# Substitutions in an antibody Fv directed at a bacterial DUF5069 protein

The target was a bacterial DUF5069 domain-containing protein, with the sequence: MFVSPYEKVGGLVWFPRMLRKIRLRAEGRLPEEYHAYMGLGFDRRCLRFLRIEHEALVARVLAGGSDDEILEWACTHGHRPSETEILVWNEYMIKRGWRDTDAPASEFPEYKEQYGLGHRSDILTFFDFYEVDEGRRP

The starting binder was an antibody Fv, with the sequences: VH: QVQLQQSGPRLVRPSQTLSLTCAISGDSVSNSGSLWNWIRQSPSRGLEWLGYTRLRRRVLNDYAVSVKSRITVNPDTSRNQFTLQLNSVTPEDTALYYCARTKGEAGLDYWGQGTLVTVSS VL: QSALTQPASVSGSPGQSITISCTGTSSDGGGIHSVSWYQQHPDKAPKVLLYYVSKRQSGVSSRFSGSKSGNTASLTISGLQAEDQADYHCSSLNDFLRLVFGGGTKLTVL

This is the structural model for those sequences.
């Protein structure tokens, strides 16, 4: 159902997953429990990184086109990240949950425990948590 | 259609545990699309969100930082209700307590009737 | 603090339009993402009027409308009526579905 948070478009992680959630919502296929998260959390950080508004992105996605075309729109109407900014974005995002000092990301161990995965010492980040919880990884 | 009916004691002594119950009709506490919240209101702090419970294959809770060390919110699927326990209360916890539902994007669309809890010796 | 700021009071005469503001802090991005508005009459529980900035709850008069610009959401009540006299609260969800509320606004209908 969901795209992996590791999936890339234009070298950026997360953005394909954000676009997938928008499409699923428009098709009536996004479970209701995810509706409040849209545009928040990692979505919000991605929107700020690209300097675009969530409502504008939703409208652009619903007009159709590929993830590459939508990313080009985002770069043109917001911010086009440099190669260095892409590296920093990707490395920051894939490590979120590990050694964070800011709440609530520093609460990732409690979050993992609530999902019954507290015993899994190999799950240290939100990205890896999503892979296991969503069945892409054992 | 959905109704939230609150019950519990109105007077609690300092250092004791405040316990309230919210009974649900017209929805299920186990509906994974719903968050079951506790909110309180006082003249000095206005409306203050305390926490919620949600059932999604297991119990998932989140609480406001200000009360996190003292609060527990539990669902009860057999009675279709959820409870608030707030430990070690002080007079600062005197407030009008509400339960309320969040469903999807709808905000807090159904509220209980409110329970005024006084913490006093 | 991630509090939302509302004016303490507003007033208007019957038939007029009034607007109540709800401003987020600029700390940690400061935006108003998913604002809801509630009406509360004395001795009653709050009742949701609007959610997701501008979506009207079923059964709520079209005299109530919402908008946002930058870091401020607004509730507009047109054709003001005596029964609109109440307290009005805004709320928003943060990134982790934790609710924050504004301080509330007392509307007086003159």

The site was largely helical, with a loop running through target Met38, Leu40 and Gly41. VH faced the acidic target residues Glu32, Glu33 and Asp133, along with Gln114 and Tyr115. VL lay against the loop, near target Arg44, Arg45 and Arg48, and reached across to Pro104 and Glu107.

All structures and binding effects were computational predictions, and none was measured. Numbering is sequential along each chain and follows no antibody scheme. Binder residues are marked VH or VL. Each variant was built on and compared with the best design so far, called the reference.

## 1. Serine in place of VL Gly31

The binder was given serine in place of VL Gly31, with no net effect on predicted binding. This CDR-L1 glycine had only grazed target Arg44, whereas serine rested against it. VL Leu93 also gained contact with target Leu40, and VL Asp95 formed a salt bridge with target Arg45. These additions brought no evident advantage, and the starting design remained the reference.

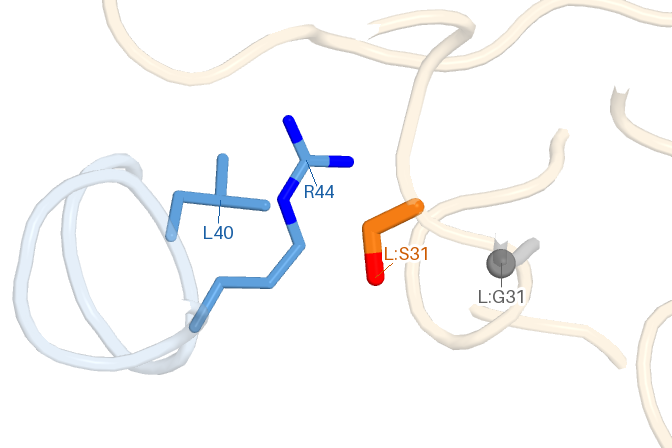
Serine (orange) in place of VL Gly31 (gray), with target Leu40 and Arg44 in blue and the old binder superimposed on the new pose. Throughout, dashed lines are the polar contacts of just the one model drawn; some don't hold up in repeat predictions, and the text doesn't count them.

## 2. Proline in place of VL Asp95

Taken on its own, proline in place of VL Asp95 appeared to disfavor binding in the model. The CDR-L3 aspartate had lain against target Gly41 and hydrogen-bonded to its backbone. Proline, whose side chain has no polar group, kept only the packing. Contacts also shifted elsewhere, and VH Lys68 lost its salt bridge with target Glu107. Proline's constraint on the backbone may have suited this loop poorly, and it was not retained.

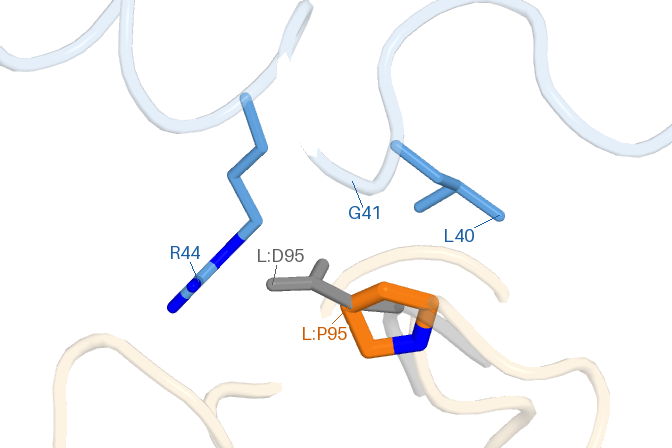
Proline in place of VL Asp95, with target Leu40, Gly41 and Arg44.

## 3. Leucine in place of VH Arg56

Leucine in place of VH Arg56 was a probable wash for predicted binding. The CDR-H2 arginine had formed salt bridges with target Glu33 and Asp133 and a hydrogen bond with Tyr34. Leucine preserved only the packing against target Glu33, which also lost its hydrogen bond with VH Ser32. This polar network therefore seemed to contribute little overall, perhaps because exposed charges interact about as well with water. The reference kept its arginine.

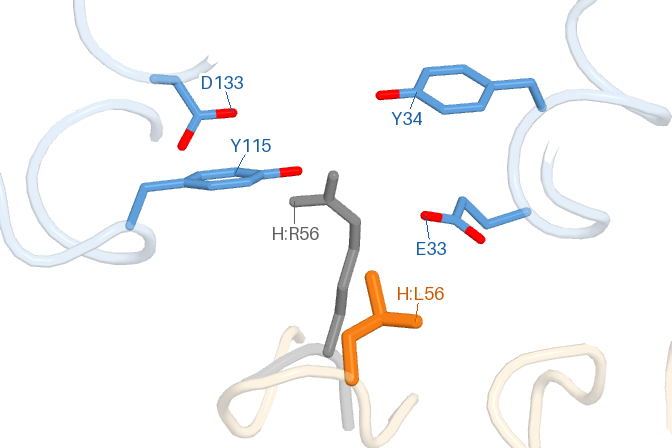
Leucine in place of VH Arg56, with target Glu33, Tyr34, Tyr115 and Asp133.

## 4. Glutamine in place of VL His33

The variant with glutamine in place of VL His33 was predicted to be about as able to bind as the reference. The CDR-L1 histidine had hydrogen-bonded to the backbone of target Met38 and touched Gly39, Leu40 and His54. Glutamine gave up these contacts for a hydrogen bond to the backbone of target Gly39. One polar side chain apparently could stand in for the other, and the reference was unchanged.

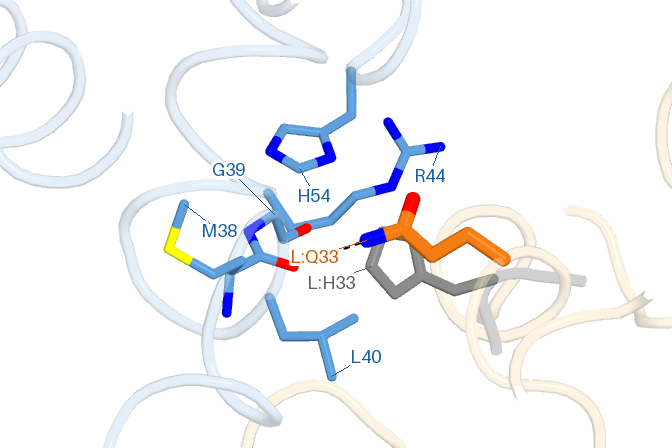
Glutamine in place of VL His33, with target Met38, Gly39, Leu40, Arg44 and His54.

## 5. Glutamate in place of VH Lys103 and serine in place of VL Asn94

With glutamate in place of VH Lys103 and serine in place of VL Asn94, predicted affinity fell. The CDR-H3 lysine had rested against target Glu32, so glutamate brought like charges together. In CDR-L3, serine brushed target Leu40 much as asparagine had. VH Ser32 lost its hydrogen bond with target Glu33, although VL Leu93 and VL Asp95 gained contacts. Repulsion was a plausible cause, but neither substitution was tested alone. Both were discarded.

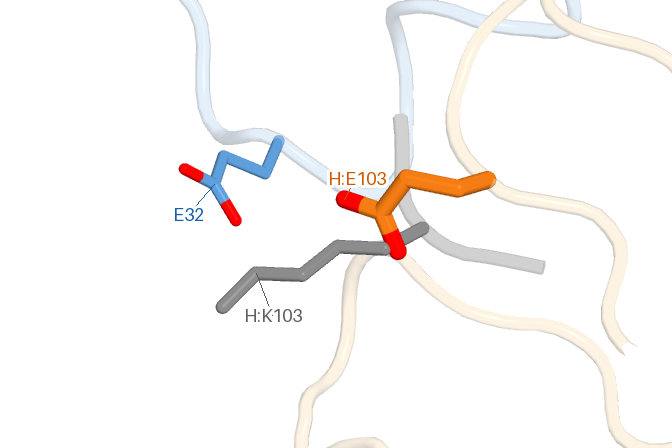
Glutamate in place of VH Lys103, with target Glu32.

## 6. Phenylalanine in place of VL Asp95

The binder received phenylalanine in place of VL Asp95, and no net change in modelled binding followed. The hydrogen bond to the backbone of target Gly41 disappeared, while the ring settled against Gly41, Phe42 and Phe126. The salt bridge between VH Lys68 and target Glu107 was also lost. Proline had incurred these same losses and fared worse, suggesting either that aromatic packing compensated or that proline's rigidity had been the problem. Aspartate stayed in the reference.

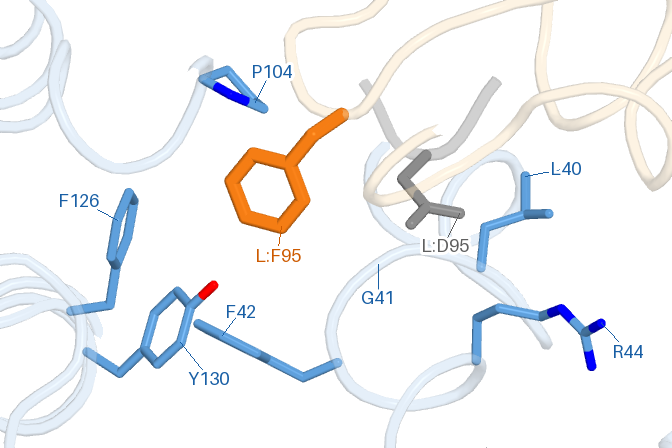
Phenylalanine in place of VL Asp95, with target residues including Gly41, Phe42 and Phe126.

## 7. Glutamate in place of VL His33

By itself, glutamate in place of VL His33 appeared to favor binding in the prediction. Histidine's contacts with the target loop gave way to packing against target Arg44 and salt bridges with Arg44 and Arg48. Nearby, VL Asp28 met target Arg45 and paired with target Arg96, though it also approached the like-charged Asp102. Since the similarly sized glutamine had made no difference, the gain probably came from placing a negative charge beside the arginines. This variant became the reference.

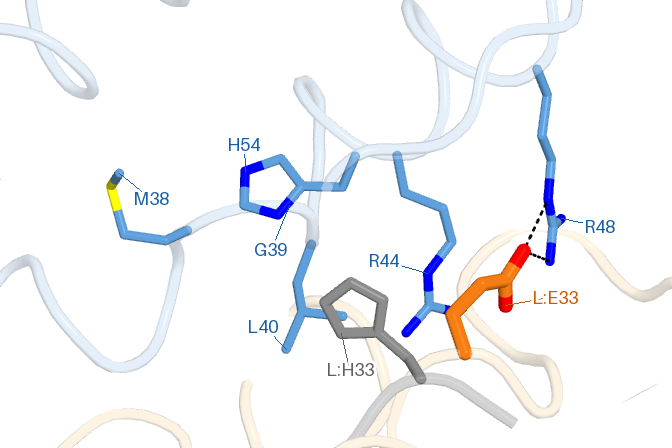
Glutamate in place of VL His33, with target Met38, Gly39, Leu40, Arg44, Arg48 and His54.

## 8. Histidine in place of VH Arg54

Histidine in place of VH Arg54 was computed to be a probable wash. The CDR-H2 arginine had lain against target Glu33 and hydrogen-bonded to its backbone, whereas the shorter histidine scarcely reached it. VH Ser32 gained packing against the same glutamate, which may have offset the loss. The substitution was not carried forward.

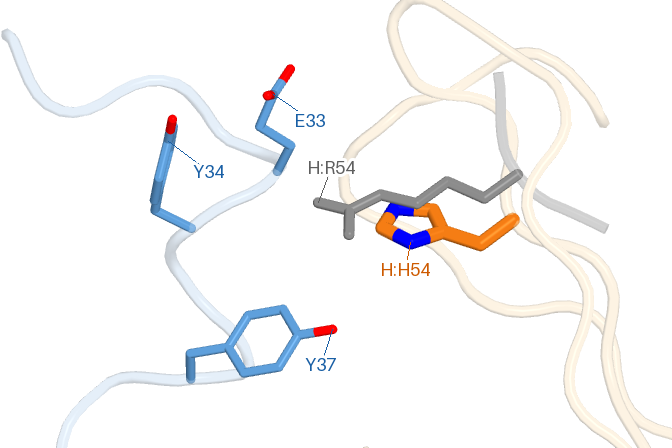
Histidine in place of VH Arg54, with target Glu33, Tyr34 and Tyr37.

## 9. Arginine in place of VL Leu93

Arginine in place of VL Leu93 was predicted to leave the binder better able to bind the target. Both CDR-L3 residues packed against target Leu40, as arginine's long aliphatic stem allows. A backbone hydrogen bond to target Arg44 was lost, as was the salt bridge from VL Asp28 to target Arg96, while VH Arg54 gained a hydrogen bond to target Tyr37. The new charge had no evident target partner, so the contacts did not clearly explain the gain. The variant became the reference.

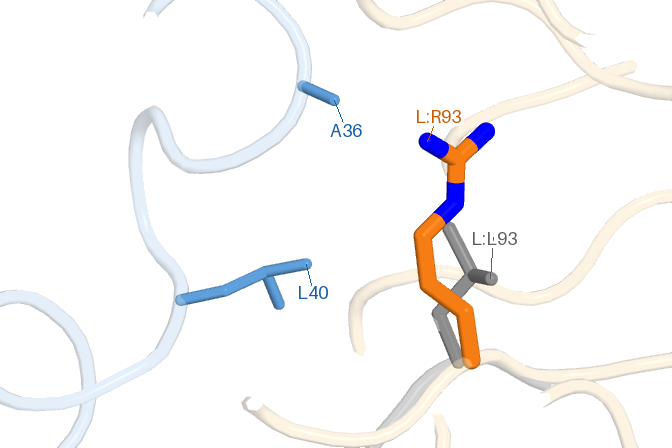
Arginine in place of VL Leu93, with target Ala36 and Leu40.

## 10. Serine in place of VL Gly31 and histidine in place of VL Glu33

With serine in place of VL Gly31 and histidine in place of VL Glu33, computed affinity fell. The restored histidine touched target Gly39, Leu40 and Arg44 and hydrogen-bonded to the Gly39 backbone, but the salt bridges with Arg44 and Arg48 were gone. VH Arg54 also lost its bond to target Tyr37. Serine only skimmed target Arg44 and had been neutral in the starting design, so removal of the glutamate was the likelier cause. Neither substitution was kept.

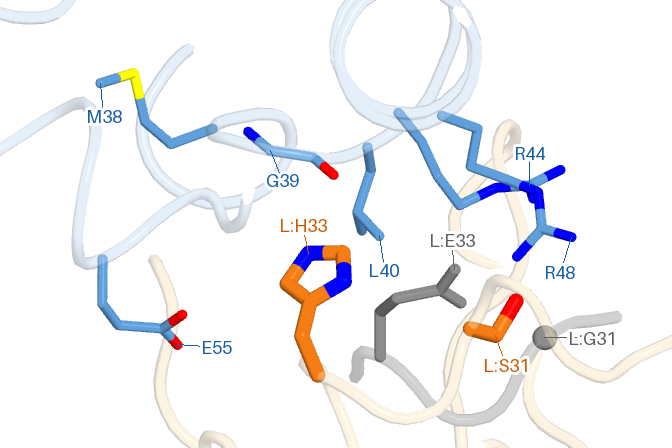
Histidine in place of VL Glu33 and serine in place of VL Gly31, with target residues including Gly39, Leu40, Arg44 and Arg48.

## 11. Arginine in place of VL Ser27 and glutamate in place of VL Asn94

The binder was changed by arginine in place of VL Ser27 and glutamate in place of VL Asn94, and predicted binding was impaired. The original residues had made glancing contact with target Arg48 and Leu40, respectively, and neither replacement engaged the target consistently. VL Asp95 lost its hydrogen bond to target Gly41 while gaining contact with Pro104. A positive charge near the target's arginines or a disturbed CDR-L3 could have been responsible, but the effects could not be separated. The reference stood.

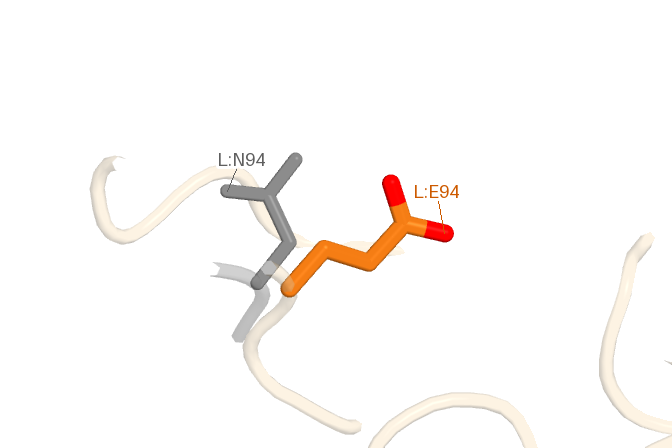
Glutamate in place of VL Asn94, with no target residue near enough to be drawn.

## 12. Isoleucine in place of VH Leu60 and aspartate in place of VL Gly29

Taken together, isoleucine in place of VH Leu60 and aspartate in place of VL Gly29 appeared to favor modelled binding. In CDR-H2, isoleucine lay against target Gln114 and Tyr115 as leucine had. In CDR-L1, neither glycine nor aspartate held a persistent target contact. The contacts thus left the gain unexplained, although a closer fit or longer-range attraction to the target's arginines was conceivable. Both substitutions entered the reference, and neither could be credited alone.

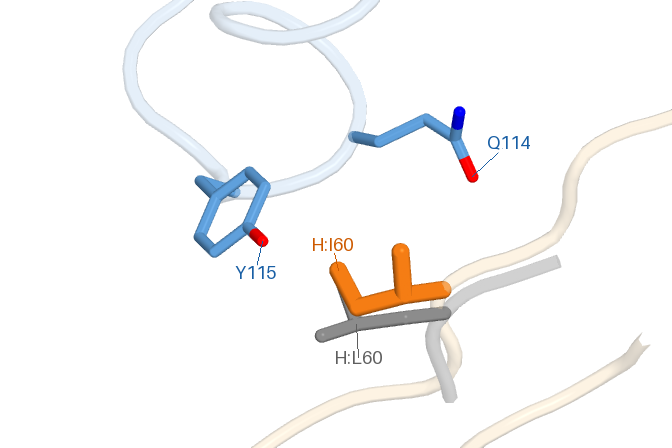
Isoleucine in place of VH Leu60, with target Gln114 and Tyr115.

## 13. Arginine in place of VL Phe96

Arginine in place of VL Phe96 probably made no difference to predicted binding. The CDR-L3 phenylalanine had nestled against target Pro104, Tyr111 and Phe126. Arginine lost the contact with Phe126 but added a salt bridge with target Glu107 and a hydrogen bond with Gln114. Polar contacts seemed to replace aromatic packing at about equal value, and phenylalanine was retained.

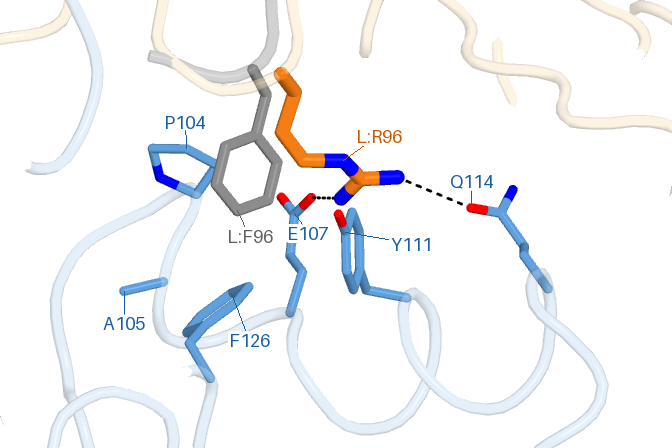
Arginine in place of VL Phe96, with target Pro104, Ala105, Glu107, Tyr111, Gln114 and Phe126.

## 14. Asparagine in place of VL Glu33

Asparagine in place of VL Glu33 left the binder less able to bind, according to the prediction. The shorter, uncharged side chain lost the packing against target Arg44 and the salt bridges with Arg44 and Arg48, and merely brushed target Glu53. This again suggested that the position benefited from a negative charge within reach of the arginines. The reference kept its glutamate.

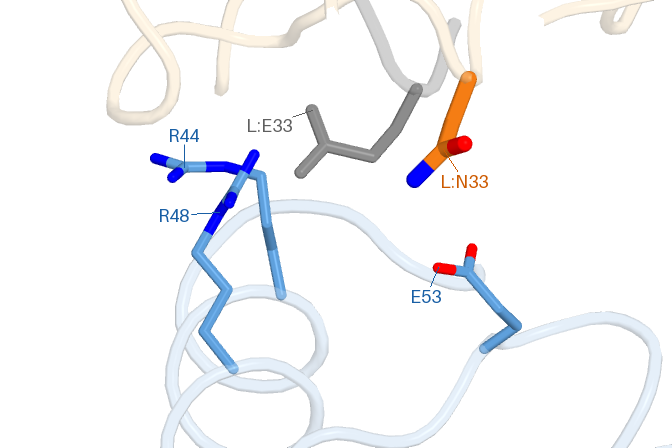
Asparagine in place of VL Glu33, with target Arg44, Arg48 and Glu53.

## The final design and the target's preferences

The best design overall was variant 12: VH: QVQLQQSGPRLVRPSQTLSLTCAISGDSVSNSGSLWNWIRQSPSRGLEWLGYTRLRRRVINDYAVSVKSRITVNPDTSRNQFTLQLNSVTPEDTALYYCARTKGEAGLDYWGQGTLVTVSS VL: QSALTQPASVSGSPGQSITISCTGTSSDDGGIESVSWYQQHPDKAPKVLLYYVSKRQSGVSSRFSGSKSGNTASLTISGLQAEDQADYHCSSRNDFLRLVFGGGTKLTVL

It carried isoleucine in place of VH Leu60, aspartate in place of VL Gly29, glutamate in place of VL His33 and arginine in place of VL Leu93. Its predicted binding was far better than that of the starting design, and its interface was modelled with confidence.

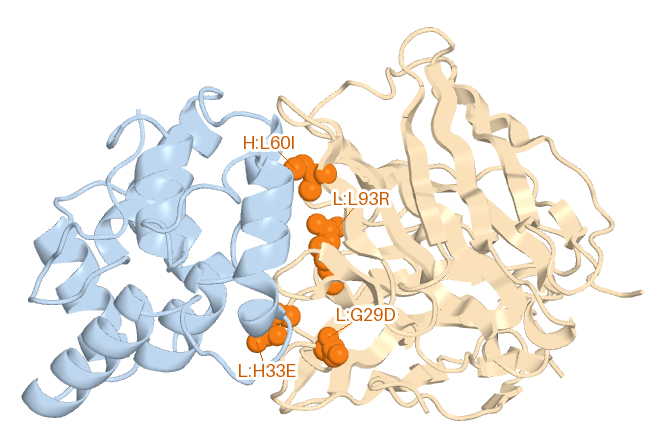
The final complex, with the target in pale blue, the binder in pale orange and the side chains that differ from the start as orange spheres.

The predictions most clearly favored an acidic VL surface opposite target Arg44, Arg45 and Arg48. Glutamate at VL position 33 was the best-supported feature, and VL Asp28 and VL Asp95 also formed salt bridges with this patch in the final model. Arginine was preferred to leucine at VL position 93, beside target Leu40, while VH Ile60, against target Gln114 and Tyr115, was supported only jointly with VL Asp29.

Other contact positions were more permissive. VH Arg56 and VH Arg57 paired with the target's acidic side, yet leucine served about as well at VH position 56, as did histidine at VH position 54. VL position 95 accepted aspartate or phenylalanine, and VL position 96 accepted phenylalanine or arginine.

The predictions argued against proline at VL position 95 and against exchanging VL Glu33 for a neutral side chain. More tentatively, since these were tested only in pairs, they disfavored an acid at VH position 103 beside target Glu32, arginine at VL position 27, and replacement of VL Asn94.